Q: The target is a nucleotidyltransferase domain-containing protein from the Patescibacteria group, and the binder is a nanobody, a single antibody domain. Residues are numbered sequentially along each chain.
Target sequence: MDARYLEEIKAILKKYLNQNQRVFLFGSRAAGTAHKYSDVDIAIEADQPLDPATKVKLEESFENSNVPFRVDIVDFSQVSEDFKAVAKQHLLPL
Starting binder sequence: EVQLVESGGGLVQPGGSLRLSCAASGSISDFIEMAWYRQAPGKGRELVAGIVGESMIVYADSVKGRFTISRDNAKNTLYLQMNSLRPEDTAVYYCAFSRIGGETRDIIEYWGQGTLVTVSS
How does this starting design sit on the target?

A: Its three variable loops and part of its framework cover a patch that is greasy in the middle and polar at the rim. No measured affinities stand behind any of this: poses and binding verdicts alike are computed predictions. In the first loop, CDR1, binder Glu33 hydrogen-bonds to target Ser80, both to the residue and to its backbone, and rests against Phe83. In CDR2, Val52 lies against target Val74, Val79 and Phe83, Met56 against Phe26 and Phe76, and Val58 against Phe83, Val86 and Ala87. In CDR3, Ile100 covers Gln78. From the framework, Tyr37 hydrogen-bonds to Asp82, which Leu47 also touches. This design is the first reference; a mutant replaces it only if predicted to bind better.

Q: Does isoleucine 107 to valine, in CDR3, reduce how well the binder holds onto the target?

A: No, the predicted hold is about the same, and the reference stays. Ile107 has no lasting contact with the target, and neither does Val107. Trimming a greasy side chain slightly where it touches nothing plausibly costs nothing.

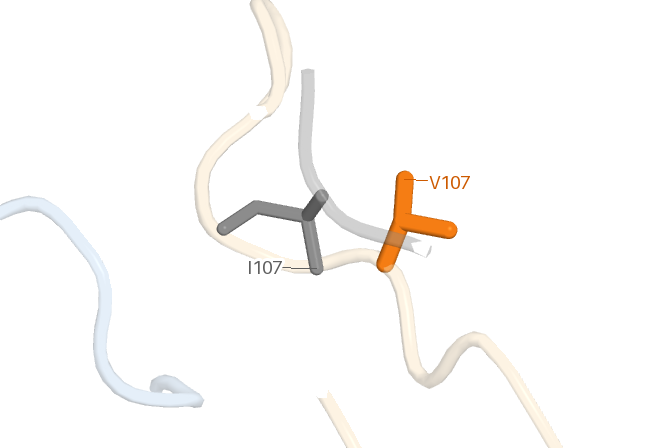
Isoleucine 107 to valine, with the old side chain in gray and the new one in orange; no target residue, which would be blue, is close enough to be drawn. Each close-up shows one of several predicted models, with close polar atoms joined by dashes; the description keeps to bonds found in a majority of the models.

Q: Will the target be bound less tightly after isoleucine 32 to valine in CDR1 together with serine 55 to tryptophan in CDR2?

A: Yes, far less tightly, by prediction, so the reference is kept. Ile32 only grazes target Gln78, and Ser55 only grazes Asp41. The mutant has no reliable modelled pose, so its new contacts can't be read. Tryptophan is much bulkier than serine and may not fit beside Asp41, but the pair doesn't show which substitution does the harm.

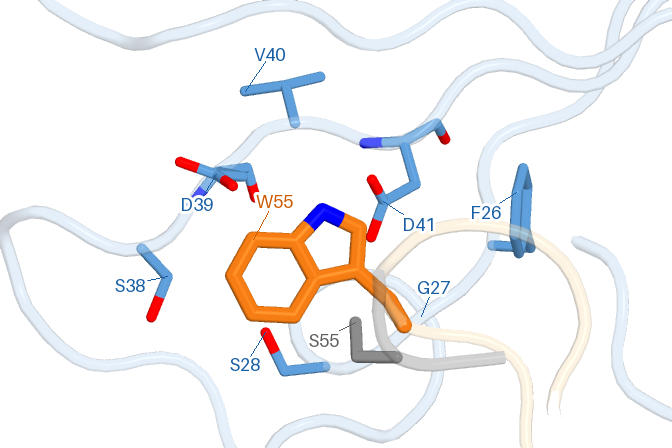
Serine 55 to tryptophan, near target residues Phe26, Asp39 and Asp41.

Q: How would glycine 53 to leucine in CDR2, with isoleucine 100 to threonine in CDR3, change the binder's engagement with the target?

A: It leaves predicted engagement about unchanged, and the reference stands. Gly53 has no steady contact; Leu53 comes marginally near target Lys55 and Ile73. Thr100 keeps only a faint touch on Gln78, where Ile100 rests firmly. Met56 also picks up Ile73. Small gains and a small loss may simply offset each other.

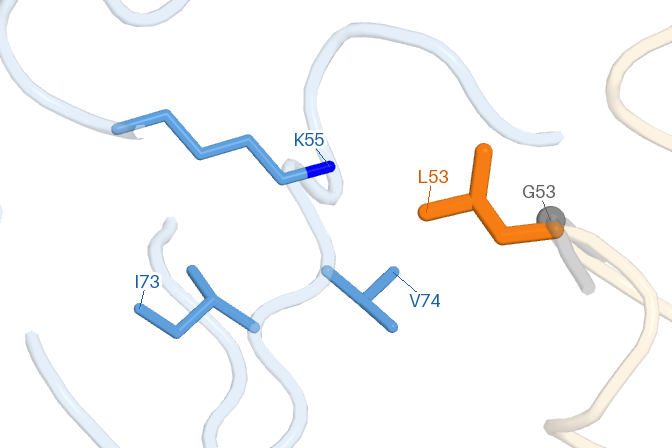
Glycine 53 to leucine, near target residues Lys55, Ile73 and Val74.

Q: True or false: valine 52 to isoleucine, in CDR2, would boost the binder's affinity for the target.

A: False; predicted affinity goes down, and by a lot. The reference is unchanged. Val52 already sits among Val74, Val79 and Phe83 of the target. Isoleucine is just as greasy but slightly larger, and the model finds no dependable pose for it. The likely inference is that room, not greasiness, is what runs short here.

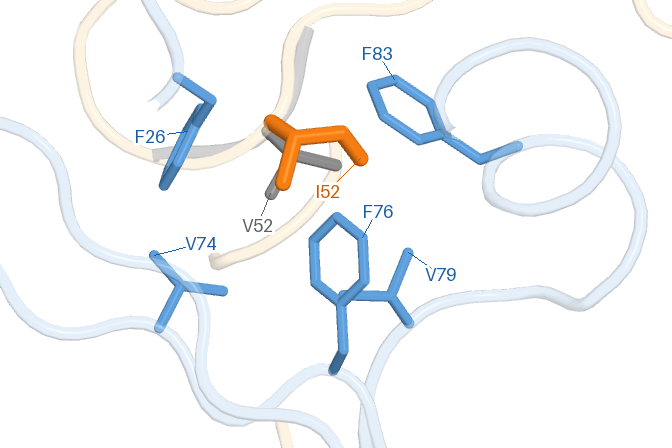
Valine 52 to isoleucine, near target residues Val74, Val79 and Phe83.

Q: Does glutamate 33 to lysine in CDR1, with serine 55 to alanine in CDR2, reduce how well the binder holds on?

A: Yes, the predicted hold is greatly reduced, and the reference remains. Glu33 supplies the hydrogen bonds to target Ser80 and lies on Phe83; Ser55 just brushes Asp41. No trustworthy pose shows what replaces them. Lysine reverses the charge at position 33, which probably disrupts that bonding, though losing serine's hydroxyl could contribute too.

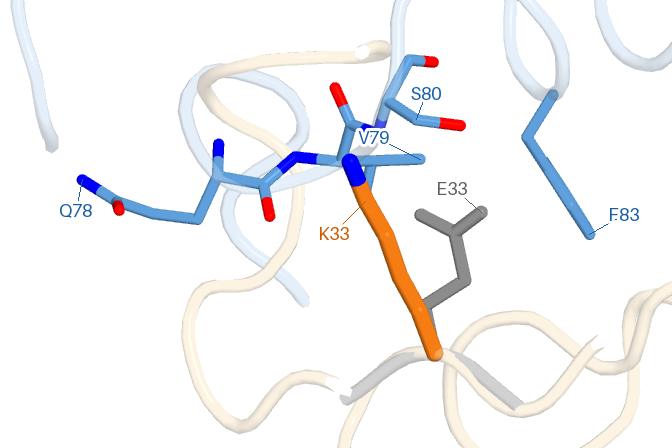
Glutamate 33 to lysine, near target residues Ser80 and Phe83.

Q: Will the target be bound less tightly after valine 52 to phenylalanine and serine 55 to asparagine, both in CDR2?

A: Yes, less tightly, the predictions say, though this is a plain loss rather than a large one. The reference holds its place. Val52 fills the space by Val74, Val79 and Phe83, while Ser55 has its slight touch on Asp41. The mutant's pose is too uncertain to read. Phenylalanine's bulk at 52 is a reasonable suspect, but asparagine 55 came with it.

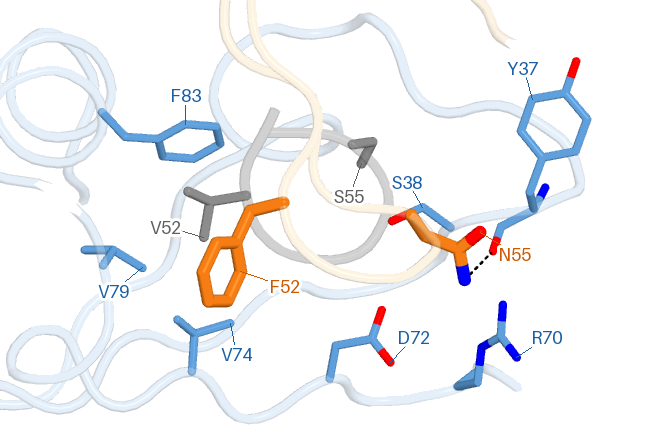
Valine 52 to phenylalanine with serine 55 to asparagine, near target residues Asp72, Val74, Val79 and Phe83.

Q: How would glycine 53 to valine and methionine 56 to glutamine, again in CDR2, change engagement with the target?

A: Predicted engagement weakens severely, and the reference carries on. Gly53 touches nothing steadily, but Met56 lies against target Phe26 and Phe76. Glutamine puts a polar group where those aromatic rings favor a greasy one, which may be the main cost. No reliable pose confirms it, and valine 53 isn't cleared.

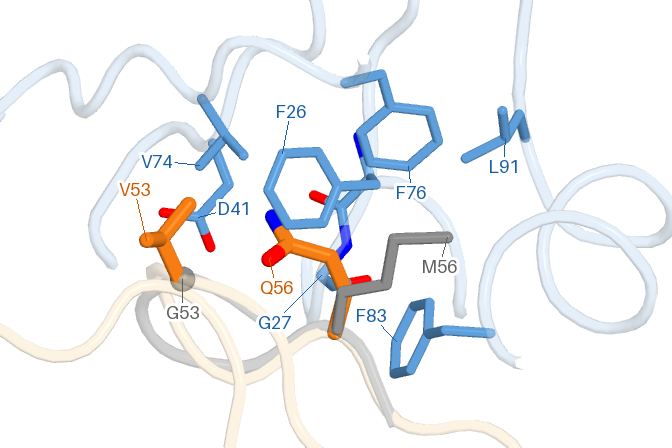
Methionine 56 to glutamine with glycine 53 to valine, near target residues Phe26, Val74, Phe76 and Phe83.

Q: True or false: glycine 53 to serine with tyrosine 59 to arginine, in and beside the same loop, would boost affinity.

A: False; affinity is predicted to fall sharply, leaving the reference as it was. Gly53 has no steady contact and Tyr59 merely skims target Val86. Those contacts are too slight to explain so large a drop, and the mutant has no confident pose to help. Arginine does bring charge close to greasy Val86, but that is only a possible factor.

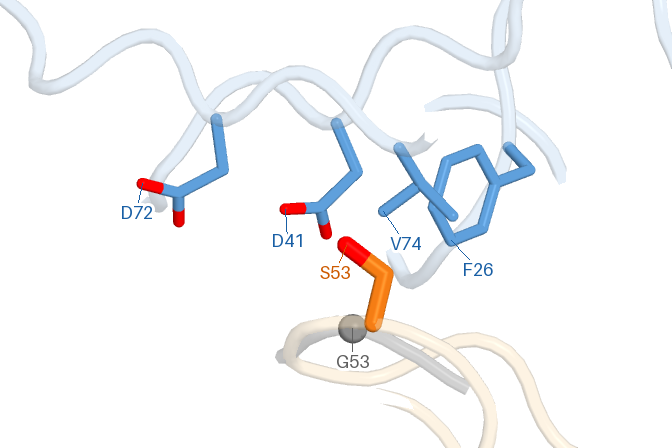
Glycine 53 to serine, near target residues Phe26, Asp41, Asp72 and Val74.

Q: Does glycine 50 to aspartate with glutamate 54 to proline, both in CDR2, reduce the binder's hold?

A: Yes, the computed hold drops heavily, and the reference stays put. Gly50 is just within reach of target Phe83, and Glu54 makes no steady contact. Aspartate would bring a charge and extra size toward that aromatic ring, a likely problem. Proline is also rigid, so either substitution could be responsible, and the pose is too unsure to decide.

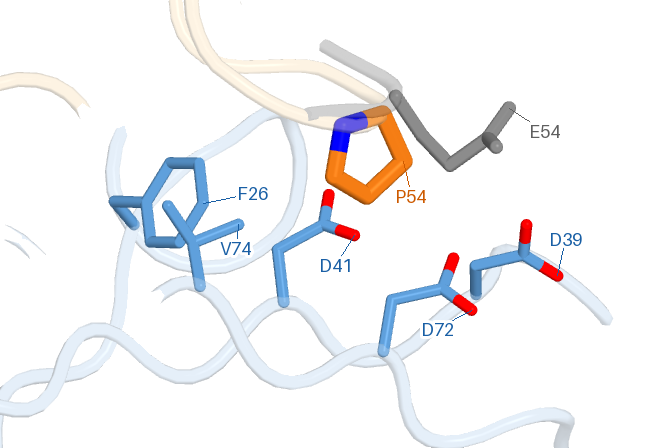
Glutamate 54 to proline, near target residues Asp39, Asp41 and Asp72.

Q: Will the target be bound less tightly after valine 52 to alanine?

A: No, more tightly, according to the predictions, and this mutant becomes the new reference. Ala52 keeps Phe83 but gives up Val74 and Val79. In return, the backbones of binder Glu54 and Ser55 each hydrogen-bond to target Asp72. The smaller side chain may let the loop settle closer, which fits the poor results for isoleucine and phenylalanine here.

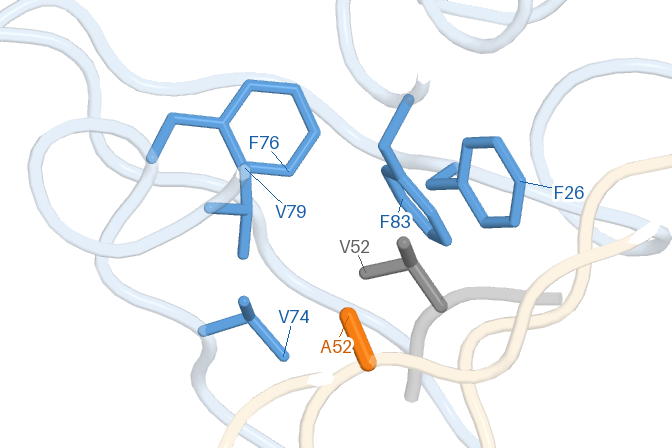
Valine 52 to alanine, near target residues Val74, Val79 and Phe83.

Q: How would methionine 56 to isoleucine change engagement, now that alanine 52 is in place?

A: It weakens predicted engagement, so the alanine 52 reference is retained. Met56 now reaches Phe26, Ala43, Val74, Phe76 and Phe83. Ile56 keeps Phe26, Val74 and Phe83 and adds Asp72, but loses Ala43 and Phe76. Ser55 swaps its hydrogen bonds to Asp41 and Asp72 for one to Arg70, and Glu54 loses its backbone bond to Asp72. Isoleucine is probably too short to span the whole greasy patch.

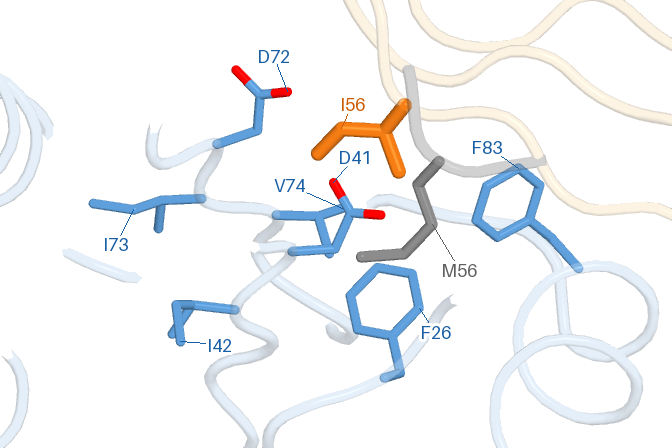
Methionine 56 to isoleucine, near target residues Phe26, Asp41, Asp72, Val74 and Phe83.

Q: True or false: glutamate 33 to glutamine with glycine 50 to serine would boost affinity.

A: False; predicted affinity goes down by a large margin, and the reference is not replaced. Glu33 still holds Ser80 by hydrogen bonds and rests on Phe83, with Gly50 faintly touching Phe83. Glutamine is close to glutamate in size but lacks its charge, so the charge may matter. Serine 50 could equally be at fault, and no dependable pose separates them.

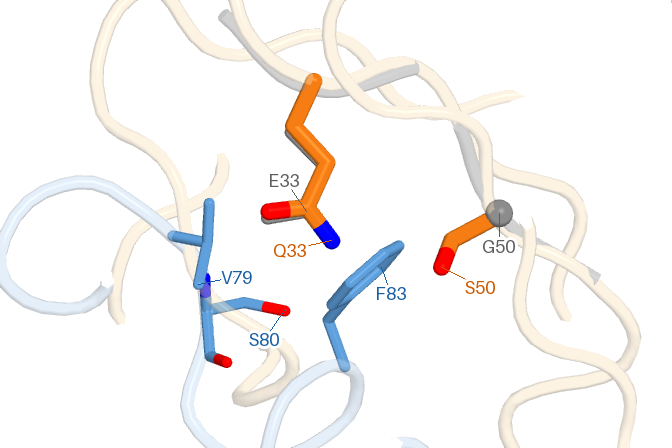
Glutamate 33 to glutamine with glycine 50 to serine, near target residues Val79, Ser80 and Phe83.

Q: Does isoleucine 32 to valine with glycine 50 to arginine reduce how well the binder holds on?

A: Yes, the hold is predicted to be far poorer, and the reference is undisturbed. In this reference Ile32 rests properly on target Gln78, while Gly50 still only grazes Phe83. Arginine is large and charged, an unlikely fit at so tight a spot, but valine 32 also trims a real contact. The model offers no clear pose.

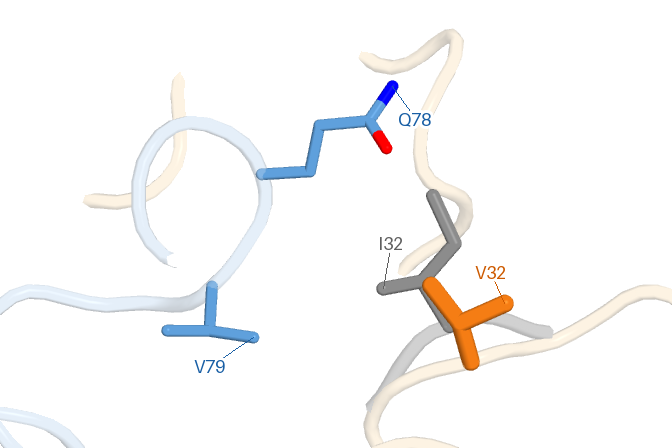
Isoleucine 32 to valine, near target residues Gln78 and Val79.

Q: Will the target be bound less tightly after glutamate 54 to arginine together with isoleucine 107 to valine?

A: No, more tightly, by prediction, and the pair is carried forward as the new reference. Glu54 forms a salt bridge with target Arg70 and lies on Asp72. Arg54 lies on Arg70 instead, like charge near like, while its backbone keeps the hydrogen bond to Asp72. Met56 gains Asp41, and Val107 lightly touches Ser80. Losing a salt bridge should hurt, so the contacts don't really explain the gain.

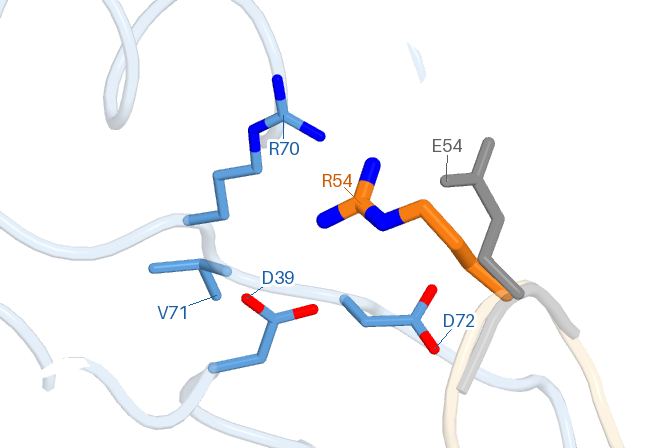
Glutamate 54 to arginine, near target residues Asp39, Arg70 and Asp72.

Q: How would alanine 52 to tryptophan with arginine 54 to glutamine change engagement?

A: It weakens engagement drastically in the predictions, and the reference survives. Ala52 sits on Phe83; Arg54 lies along Arg70 and bonds to Asp72 through its backbone. No reliable pose shows their successors. Tryptophan's size is the likelier problem, since larger side chains at 52 also fare badly, but glutamine 54 is never tested apart from it.

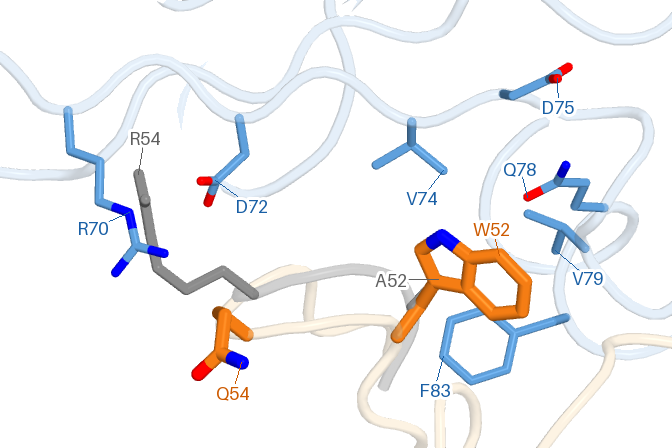
Alanine 52 to tryptophan with arginine 54 to glutamine, near target residues Arg70, Asp72, Val79 and Phe83.

Q: True or false: isoleucine 100 to proline with aspartate 106 to glutamate, both in CDR3, would boost affinity.

A: True, affinity is predicted to go up, and this mutant becomes the reference. Ile100 only skims Gln78 in the previous reference, whereas Pro100 rests on it. Asp106 lies against Ser80 and Glu81, acid beside acid; Glu106 has no steady contact, which may relieve some repulsion. Arg105 gains Pro52 and Val107 gains Gln78. The two substitutions can't be credited separately.

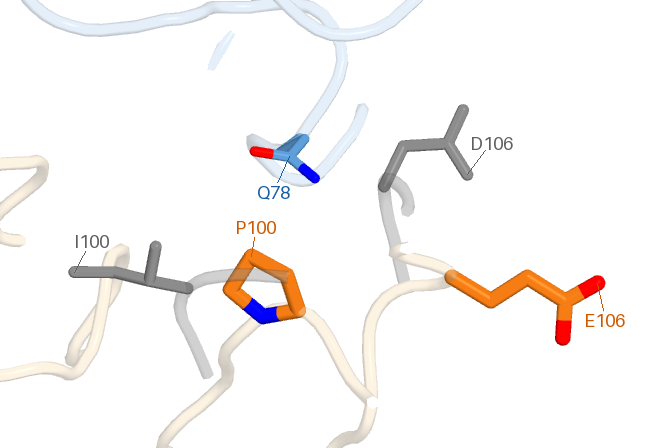
Aspartate 106 to glutamate with isoleucine 100 to proline, near target residue Gln78.

Q: Which design is the overall best, and how does it differ from the start?

A: It is the reference just set, carrying alanine 52, arginine 54, proline 100, glutamate 106 and valine 107. It is predicted to bind far better than the starting design, with a confident modelled interface.
Best binder sequence: EVQLVESGGGLVQPGGSLRLSCAASGSISDFIEMAWYRQAPGKGRELVAGIAGRSMIVYADSVKGRFTISRDNAKNTLYLQMNSLRPEDTAVYYCAFSRPGGETREVIEYWGQGTLVTVSS

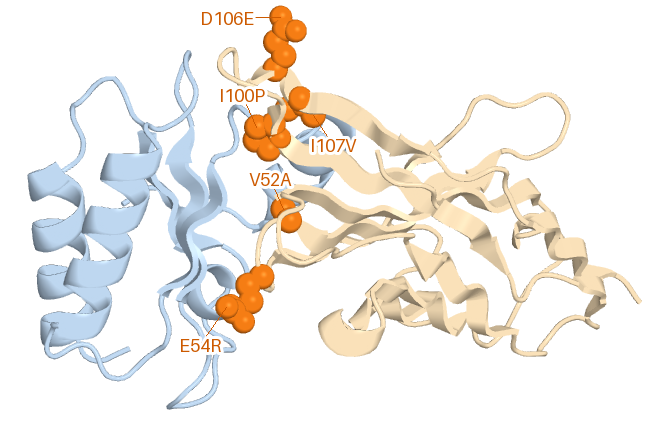
The whole final complex, with the target in pale blue, the binder in pale orange and the side chains that differ from the start as orange spheres.

Q: What, then, does this target want from a binder?

A: The predictions favor a small side chain at 52, against Phe83: alanine does better than valine, isoleucine alone does much worse, and phenylalanine and tryptophan fail in pairs. At 56 they favor long, flexible, greasy methionine across Phe26, Val74, Phe76 and Phe83; isoleucine is worse, and polar glutamine fails in a pair. Glutamate 33 looks worth keeping for Ser80, and glycine 50 for its lack of bulk, though every substitution at either came with another. The same doubt covers serine 55, which bonds to Asp41 in the best design. Arginine is favored at 54, for reasons the contacts leave open. Around Gln78, isoleucine 32, proline 100 and valine 107 give compact, greasy cover, while Arg105 hydrogen-bonds to the backbones of Pro49 and Leu50. Valine 58, tyrosine 37 and leucine 47 also carry contacts, but they are never varied. The things to avoid are bulk at 52, polarity at 56 and, more tentatively, any side chain at 50 or loss of the negative charge at 33.